Scientist: A phenylalanine sits in a loop of our target, with acidic residues close by on either side. The protein belongs to the nucleotidyltransferase family and comes from an Ignavibacteria bacterium.

Its sequence is: MTEELDTLRRVVGKLEEGGFNYMLTGSMAMGFYSIPRMTRHSDIVIVLSDKDIGKFVRLFEEDFFVDEYMVRESWNSKLMFNIFDKKSLFKIDFIIMQNENYEVLKFERKRRFTFEGFEINVISIEDLIVSKLFWARNSESQSS

The starting nanobody is: EVQLVESGGGLVQAGGSLRLSCVASGITISGLLMAWYRQPPGNERDWVATIGRTKTQYADSVKGRFTVSRDNAKNTLYLQMNSLEPEDTATYYCWDFYNDIWGQGTLVTVSS

Folding the sequences together gives this model.
């Protein structure tokens, strides 16, 4: 198991222990669909309410660098925040799920994988492809 | 530009004490999450201590012997190391979580 996967396994374990709804997305998620990617971080979409920020921080603060102030600021501005594994320094970017129809549908379509002794929720391949197509369209529209 | 510069390392006998300093420039460190790491010769880098807005945390191997603190007026992070053991021999680095920036390190050698 790579250092990155070990970090991800521990993050997922804590999220499930705390009862958080989440899904892996981005380049790391592509690897679960046998699309090789080199990545220095993982992207996780999380359902996070204001009342649960303290619980989130307590779950992670022993093993991870997490800044409660940054989490609260990111929650208020509907942005992302990161944490770092103290052991590996591998970065996890948390994207706070927005309460919008398509965002909810993506969570309903998430897939459960069993991989190297742990289970993980991952964005569906369909929604991952849609994300890549939007990115490609934005890059094309910038060339004129 | 954000820079971190460690100092205060040196040779010390087991049981002795040293205080390391990490002077920051280009950023105000008050209230920021910062850490000390160490890298023993030929080994991986290990977490030592964290100082945040309201809390400090320590690796089990250094609890009760090391104290992290900061002086906001000097924009400086400290690591007070007491009861040093040969196993504490390492290059010590400070780390700024916010900017993901490291200092250049300061060598601590603890002789038996």
């Amino acid at each position: 198991m790579t250092e990155e996967l070990d970090t991800l396994r521990r993050v997922v374990g804590k999220l499930e222990e705390g009862g958080f709804n989440y899904m892996l997305t981005g380049s790391m998620a592509m690897g679960f669909y046998s699309i090789p990617r080199m990545t220095r971080h993982s992207d996780i979409v999380i359902v996070l309410s204001d009342k649960d920020i303290g619980k989130f921080v307590r779950l992670f603060e022993e093993d991870f660098f997490v800044d409660e102030y940054m989490v609260r600021e990111s929650w208020n501005s509907k942005l992302m925040f990161n944490i770092f594994d103290k052991k590996s320094l591998f970065k996890i970017d948390f994207i706070i799920m927005q309460n919008e129809n398509y965002e909810v549908l993506k969570f309903e379509r998430k897939r459960r994988f069993t991989f190297e002794g742990f289970e993980i929720n991952v964005i569906s391949i369909e929604d991952l492809i849609v994300s890549k197509l939007f990115w490609a369209r934005n890059s094309e529209s910038q060339s004129s | 530009e954000v820079q971190l510069v460690e100092s205060g390392g040196g040779l010390v006998q087991a049981g002795g004490s040293l205080r390391l300093s990490c002077v920051a420039s280009g950023i105000t460190i008050s209230g920021l999450l910062m850490a000390w790491y160490r890298q023993p010769p030929g080994n991986e880098r290990d977490w030592v201590a964290t100082i945040g807005r309201t809390k400090t945390q320590y690796a089990d191997s250094v609890k009760g012997r090391f104290t992290v603190s900061r002086d906001n007026a000097k924009n400086t992070l400290y690591l007070q190391m007491n009861s040093l053991e040969p196993e504490d021999t390492a290059t010590y680095y400070c780390w700024d979580f916010y900017n993901d920036i490291w200092g250049q390190g300061t060598l601590v050698t603890v002789s038996s």

Colleague: All the structures and binding effects we discuss are computed, and none is measured. Edits always refer to the binder, and each mutant is compared with the current lead, initially this starting design.

Scientist: What does Arg53Gly do in CDR2?

Colleague: It is expected to reduce affinity. It removes a positive charge and loosens the backbone, but neither design has a reliable placement on the target, so contacts cannot explain the result.

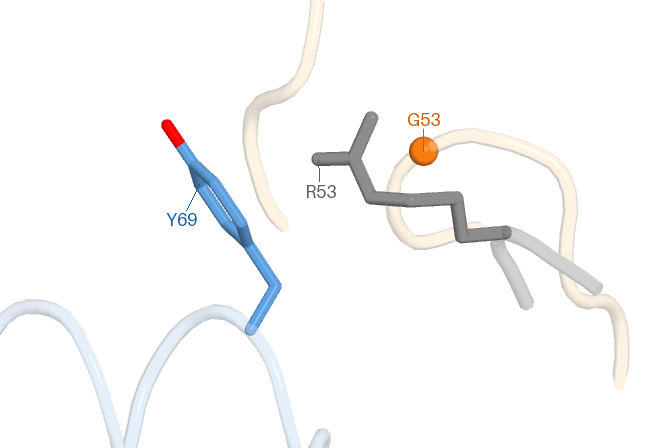
Arg53Gly is shown with target Tyr69, with the old side chain gray, the new one orange and target residues blue. Only one of the repeated predictions is pictured each time, with dashes for its possible hydrogen bonds; the discussion ignores those that don't recur across predictions.

Scientist: And Gln57Glu, in the same loop?

Colleague: That is predicted to be harmful. A neutral amide becomes an acid of similar size, and the binding geometry remains uncertain.

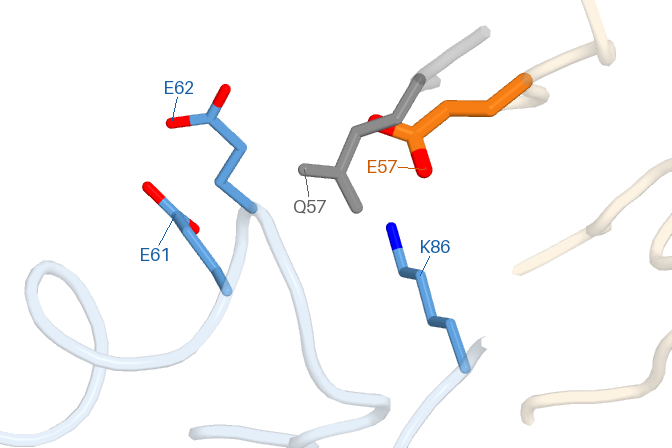
Gln57Glu is shown with target Glu61, Glu62 and Lys86.

Scientist: What about an aromatic ring, with Arg53Phe?

Colleague: It is expected to reduce affinity. Both glycine and phenylalanine fall short, so arginine's charge may be useful, though no partner can be assigned.

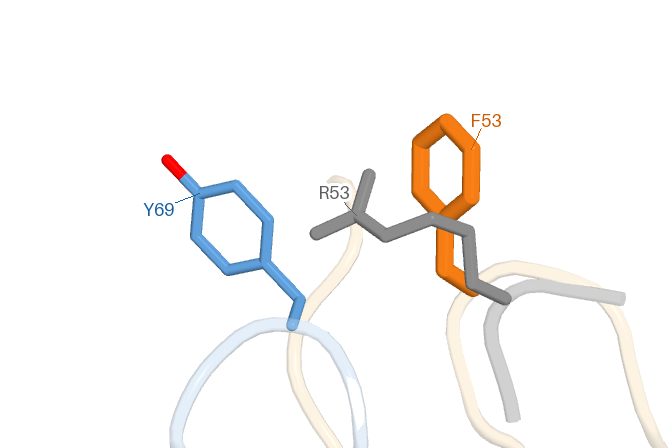
Arg53Phe appears with target Tyr69.

Scientist: How does Lys55Thr + Asp100Glu fare?

Colleague: The pair is predicted to be harmful. CDR2 loses a positive charge while a CDR3 acid lengthens. There is no dependable model of the complex, and this mutant alone cannot separate the edits.

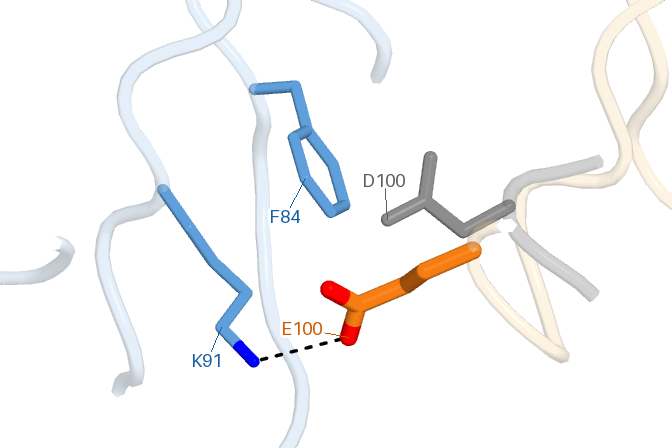
Asp100Glu appears with target Phe84 and Lys91.

Scientist: What happens in CDR1 with Leu33Glu?

Colleague: Swapping that hydrophobic side chain for an acid is expected to reduce affinity. Where the binder sits is still unresolved.

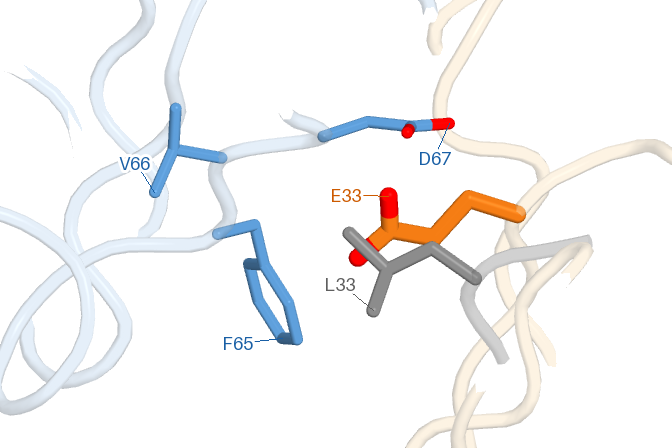
Leu33Glu is drawn with target Phe65, Val66 and Asp67.

Scientist: And Leu33Pro?

Colleague: It too is predicted to be harmful. Proline restricts the backbone and has less reach. Perhaps this position prefers a leucine-sized hydrophobic group, but I have no trustworthy contacts to check.

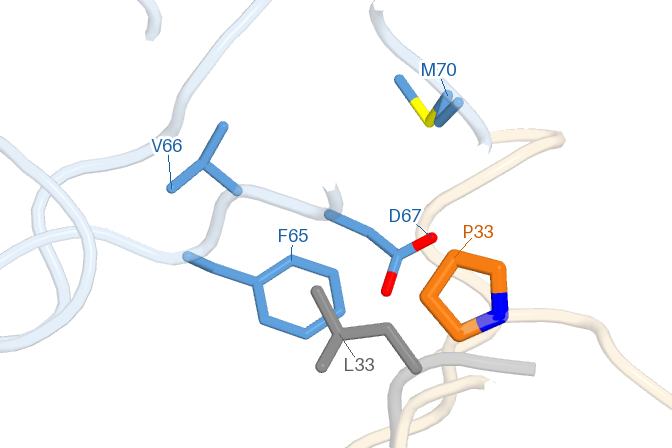
Leu33Pro is drawn with target Phe65, Val66, Asp67 and Met70.

Scientist: In CDR3, what comes of Phe97Leu + Asp100Phe?

Colleague: Together they are expected to reduce affinity. One position loses a ring and the other trades its charge for one, without yielding a settled binding mode.

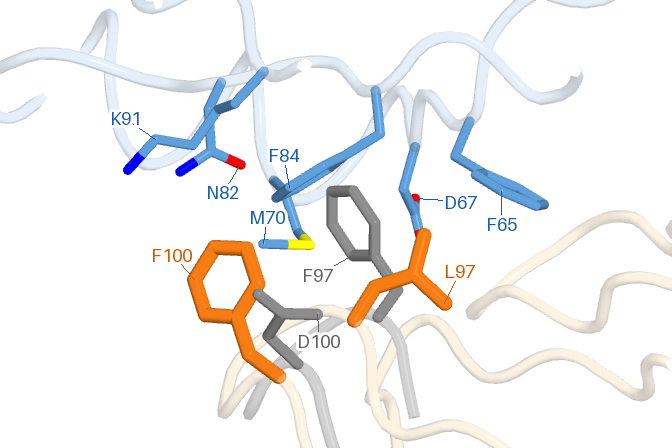
Phe97Leu + Asp100Phe is shown with target residues including Phe65, Phe84 and Lys91.

Scientist: How about Asp100Met?

Colleague: Replacing the acid with a flexible, nonpolar chain is predicted to be harmful. The charge may matter, although the complex remains too uncertain to show why.

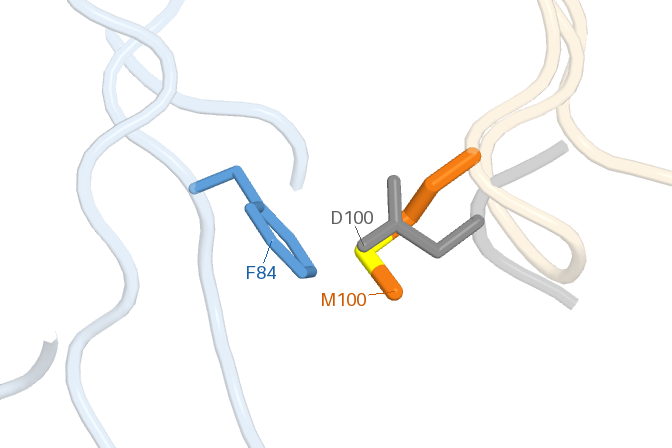
Asp100Met appears with target Phe84.

Scientist: And Phe97Met?

Colleague: That is expected to reduce affinity, so the starting design remains the current lead. With no clear placement, I can only suggest that a flat ring offers something a flexible hydrophobic chain lacks.

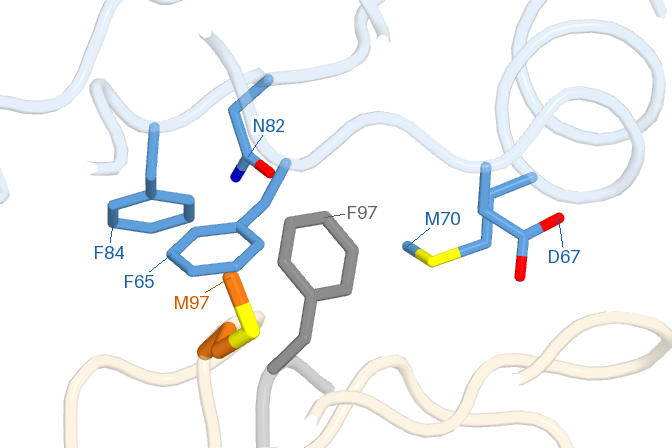
Phe97Met appears with target residues including Phe65, Met70 and Phe84.

Scientist: What does Asp100Glu do by itself?

Colleague: It is expected to enhance affinity greatly, and this mutant becomes the current lead. The binder now has a well-defined position, with its Glu100 lying against target Phe84 and forming a salt bridge to target Lys91. The extra methylene plausibly gives the acid the reach it needs. This also implicates Lys55Thr in the earlier pair's poor result.

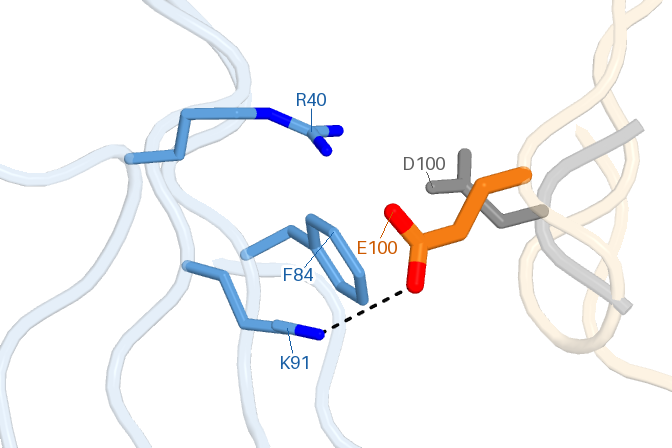
Asp100Glu is shown with target Arg40, Phe84 and Lys91.

Scientist: On that background, what about Thr50Asp + Thr54Tyr in CDR2?

Colleague: The pair is predicted to be helpful, and both edits carry forward. Binder Asp50 keeps threonine's contact with target Phe65 and adds a salt bridge to target Lys86. Position 54 has no consistent contact before or after. Meanwhile, binder Leu33 leaves target Val66, and binder Gln57 loses its hydrogen bond to target Lys86. The new charge pairing is a plausible cause of the gain, but neither edit is isolated.

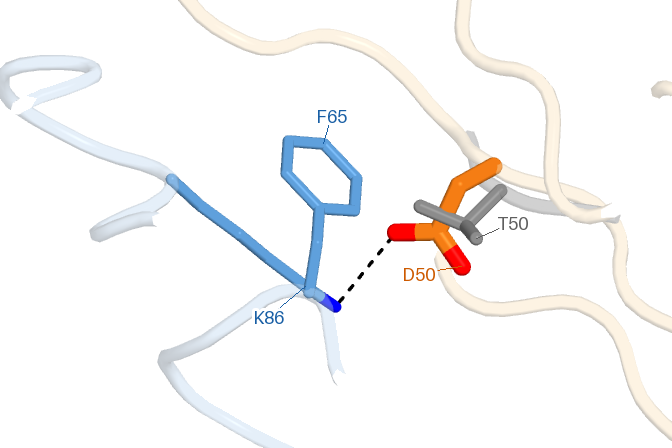
Thr50Asp is shown with target Phe65 and Lys86.

Scientist: How does Phe97Tyr + Tyr98Asp compare, back in CDR3?

Colleague: It is expected to reduce affinity. Binder Tyr97 still meets target Phe65 and Phe84 and adds hydrogen bonding to target Asn82, including its backbone, but loses target Met70. Binder Tyr98 rests against target Asp67 and Met70 and hydrogen-bonds to that aspartate, whereas Asp98 only grazes the methionine. Lost packing and an acid near another acid may outweigh the new bonds.

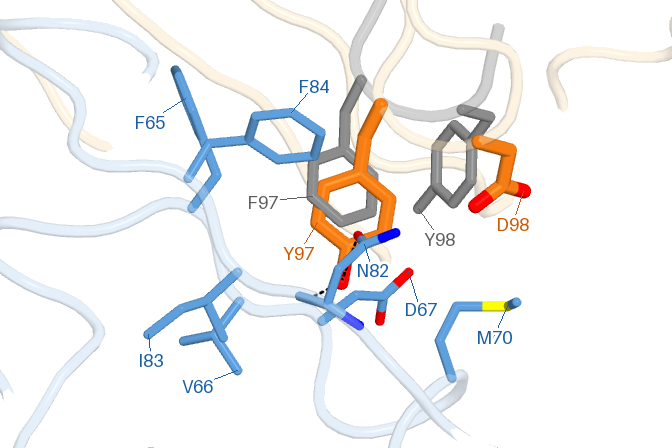
Phe97Tyr + Tyr98Asp is drawn with target residues including Asp67, Met70 and Asn82.

Scientist: What is the effect of Gln57Phe?

Colleague: It is expected to enhance affinity and joins the current lead. Glutamine's hydrogen bond to the backbone of target Glu61 gives way to a ring lying against target Glu61 and Glu62, and binder Leu33 regains target Val66. Glutamates have nonpolar stems that a ring can cover. Their charge could also explain why the earlier Gln57Glu fares poorly.

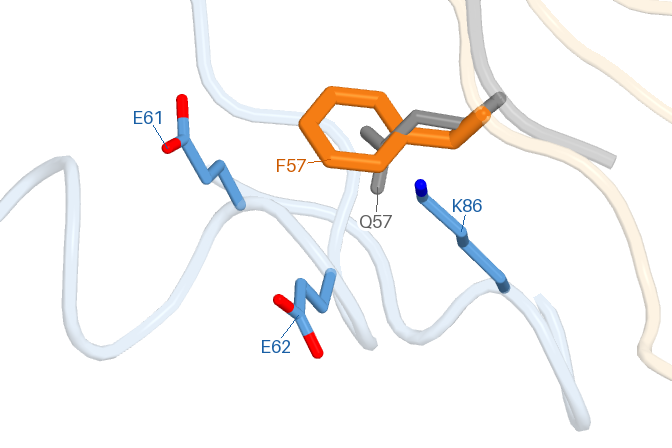
Gln57Phe is drawn with target Glu61, Glu62 and Lys86.

Scientist: And Leu33Phe + Asp50Glu?

Colleague: That is predicted to be very harmful. Binder position 33 shifts from target Phe65 and Val66 to Val66 and Asp67, while binder Glu50 keeps aspartate's partners. Binder Arg53 gains a salt bridge to target Asp67 and contact with target Tyr69, but binder Phe97 loses target Met70. The larger side chains may disturb the fit around target Phe65, though I cannot blame either alone.

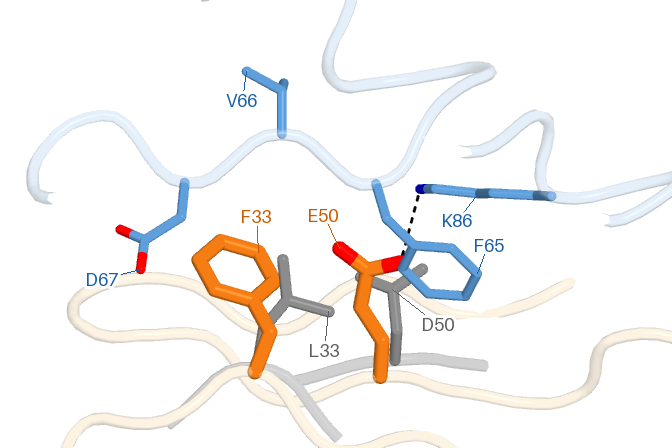
Leu33Phe + Asp50Glu appears with target Phe65, Val66, Asp67 and Lys86.

Scientist: What about Lys55Leu + Phe97Tyr?

Colleague: This mutant is expected to reduce affinity sharply, and it can no longer be placed reliably. In the current lead, Lys55 lies against target Glu61 and forms a salt bridge with it, which leucine cannot do. Binder Phe97 nestles among target Phe65, Met70 and Phe84, where a hydroxyl may fit poorly. Either edit could contribute.

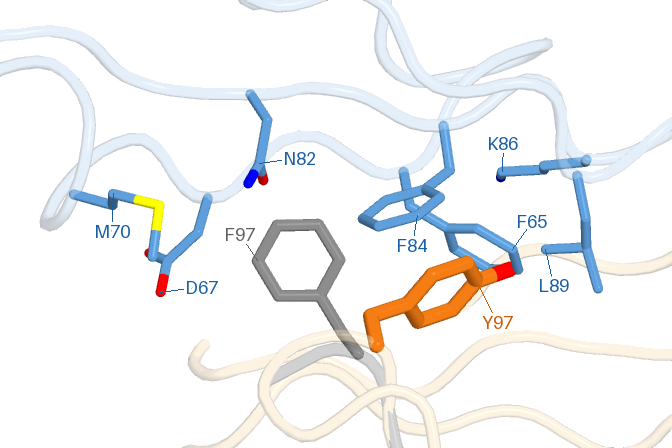
Phe97Tyr is overlaid on the earlier design's pose, with target residues including Phe65, Met70 and Phe84.

Scientist: How does Phe97Pro + Tyr98Phe turn out?

Colleague: It is predicted to be harmful. Binder Pro97 retains only target Phe65. Binder Phe98 spreads onto target Phe65, Val66, Asn82 and Phe84, but lacks the hydroxyl that bonds to target Asp67. Binder Trp95 also loses target Phe84. Apparently the ring's wider reach does not replace the original arrangement.

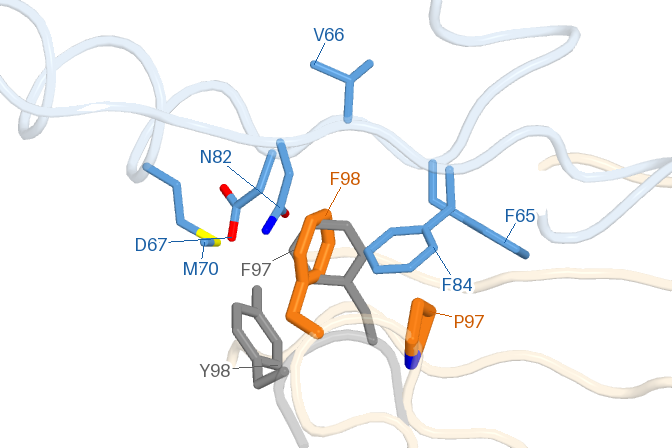
Phe97Pro + Tyr98Phe is shown with target residues including Phe65, Asp67, Met70 and Phe84.

Scientist: What does Leu33Ile change?

Colleague: It is predicted to be harmless, with about the same affinity, so the current lead keeps leucine. Isoleucine still touches target Phe65 and Val66 and adds target Asp67, while binder Trp47 loses target Phe65. These shifts may cancel out.

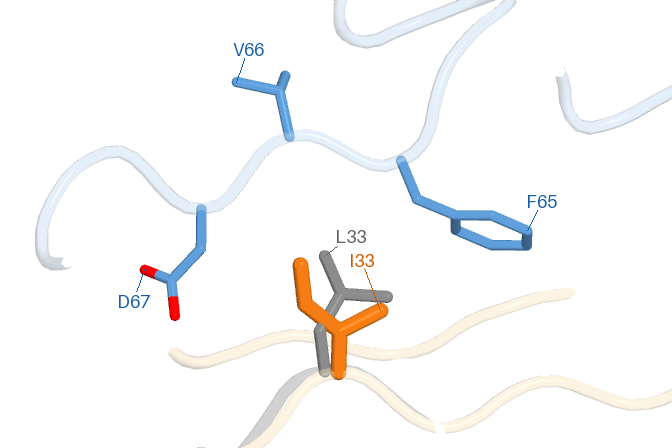
Leu33Ile is shown with target Phe65, Val66 and Asp67.

Scientist: And Asp50Ile?

Colleague: It is expected to reduce affinity greatly. Aspartate touches target Phe65 and pairs with target Lys86, whereas isoleucine leaves the binding mode uncertain. Losing the salt bridge probably matters, but an earlier lead has a defined placement with uncharged threonine here, so extra nonpolar bulk beside the lysine may also hurt.

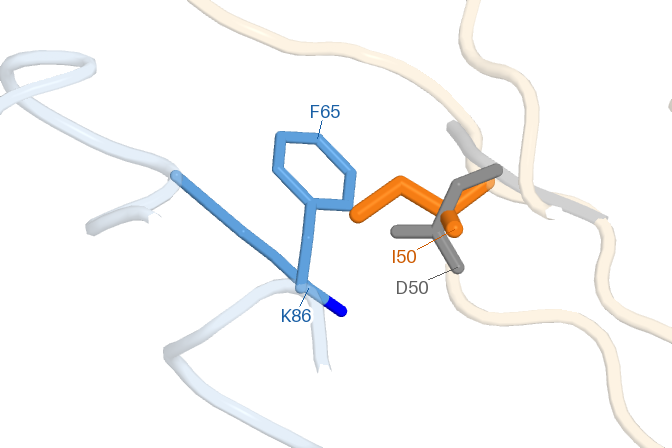
Asp50Ile is overlaid on the earlier design's pose, with target Phe65 and Lys86.

Scientist: Which design comes out best overall?

Colleague: The one carrying Thr50Asp + Thr54Tyr + Gln57Phe + Asp100Glu, which is predicted to bind far better than the start.

Its sequence is: EVQLVESGGGLVQAGGSLRLSCVASGITISGLLMAWYRQPPGNERDWVADIGRYKTFYADSVKGRFTVSRDNAKNTLYLQMNSLEPEDTATYYCWDFYNEIWGQGTLVTVSS

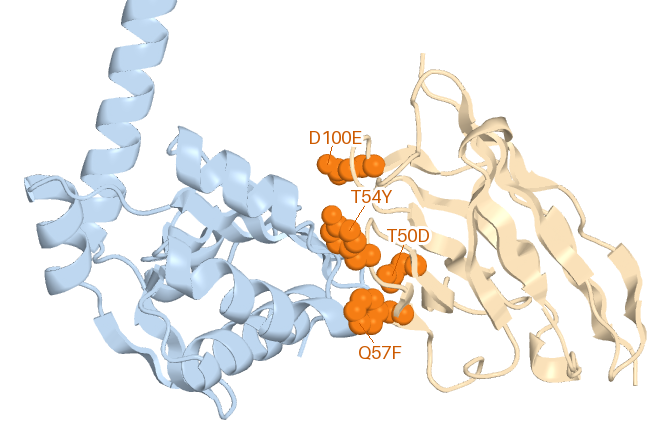
The final complex shows the target in pale blue and the binder in pale orange, with side chains that differ from the start as orange spheres.

Scientist: So what does this target want from a binder?

Colleague: The predictions favor hydrophobic cover for target Phe65 and Phe84. Binder Trp95 and Phe97 touch both, while binder Leu33, Ala35, Tyr37 and Trp47 help enclose the former. Binder Tyr37, Trp95 and Trp102 cover target Leu89, so the framework takes part too. Binder Tyr98 supplies a ring and hydroxyl for target Asp67, and binder Phe57 covers target Glu61 and Glu62.

Around that packing, they favor matched charges of suitable length: binder Glu100 for target Lys91, binder Asp50 for target Lys86, and binder Lys55 for target Glu61.

On the binder, position 33 accepts leucine or isoleucine. The predictions argue against glutamate or proline there, glutamate at 57, isoleucine at 50, methionine at 97 or 100, and glycine or phenylalanine at 53. Replacing Lys55 or Tyr98, or enlarging positions 33 and 50 together, also looks unfavorable, although that evidence comes only from paired edits.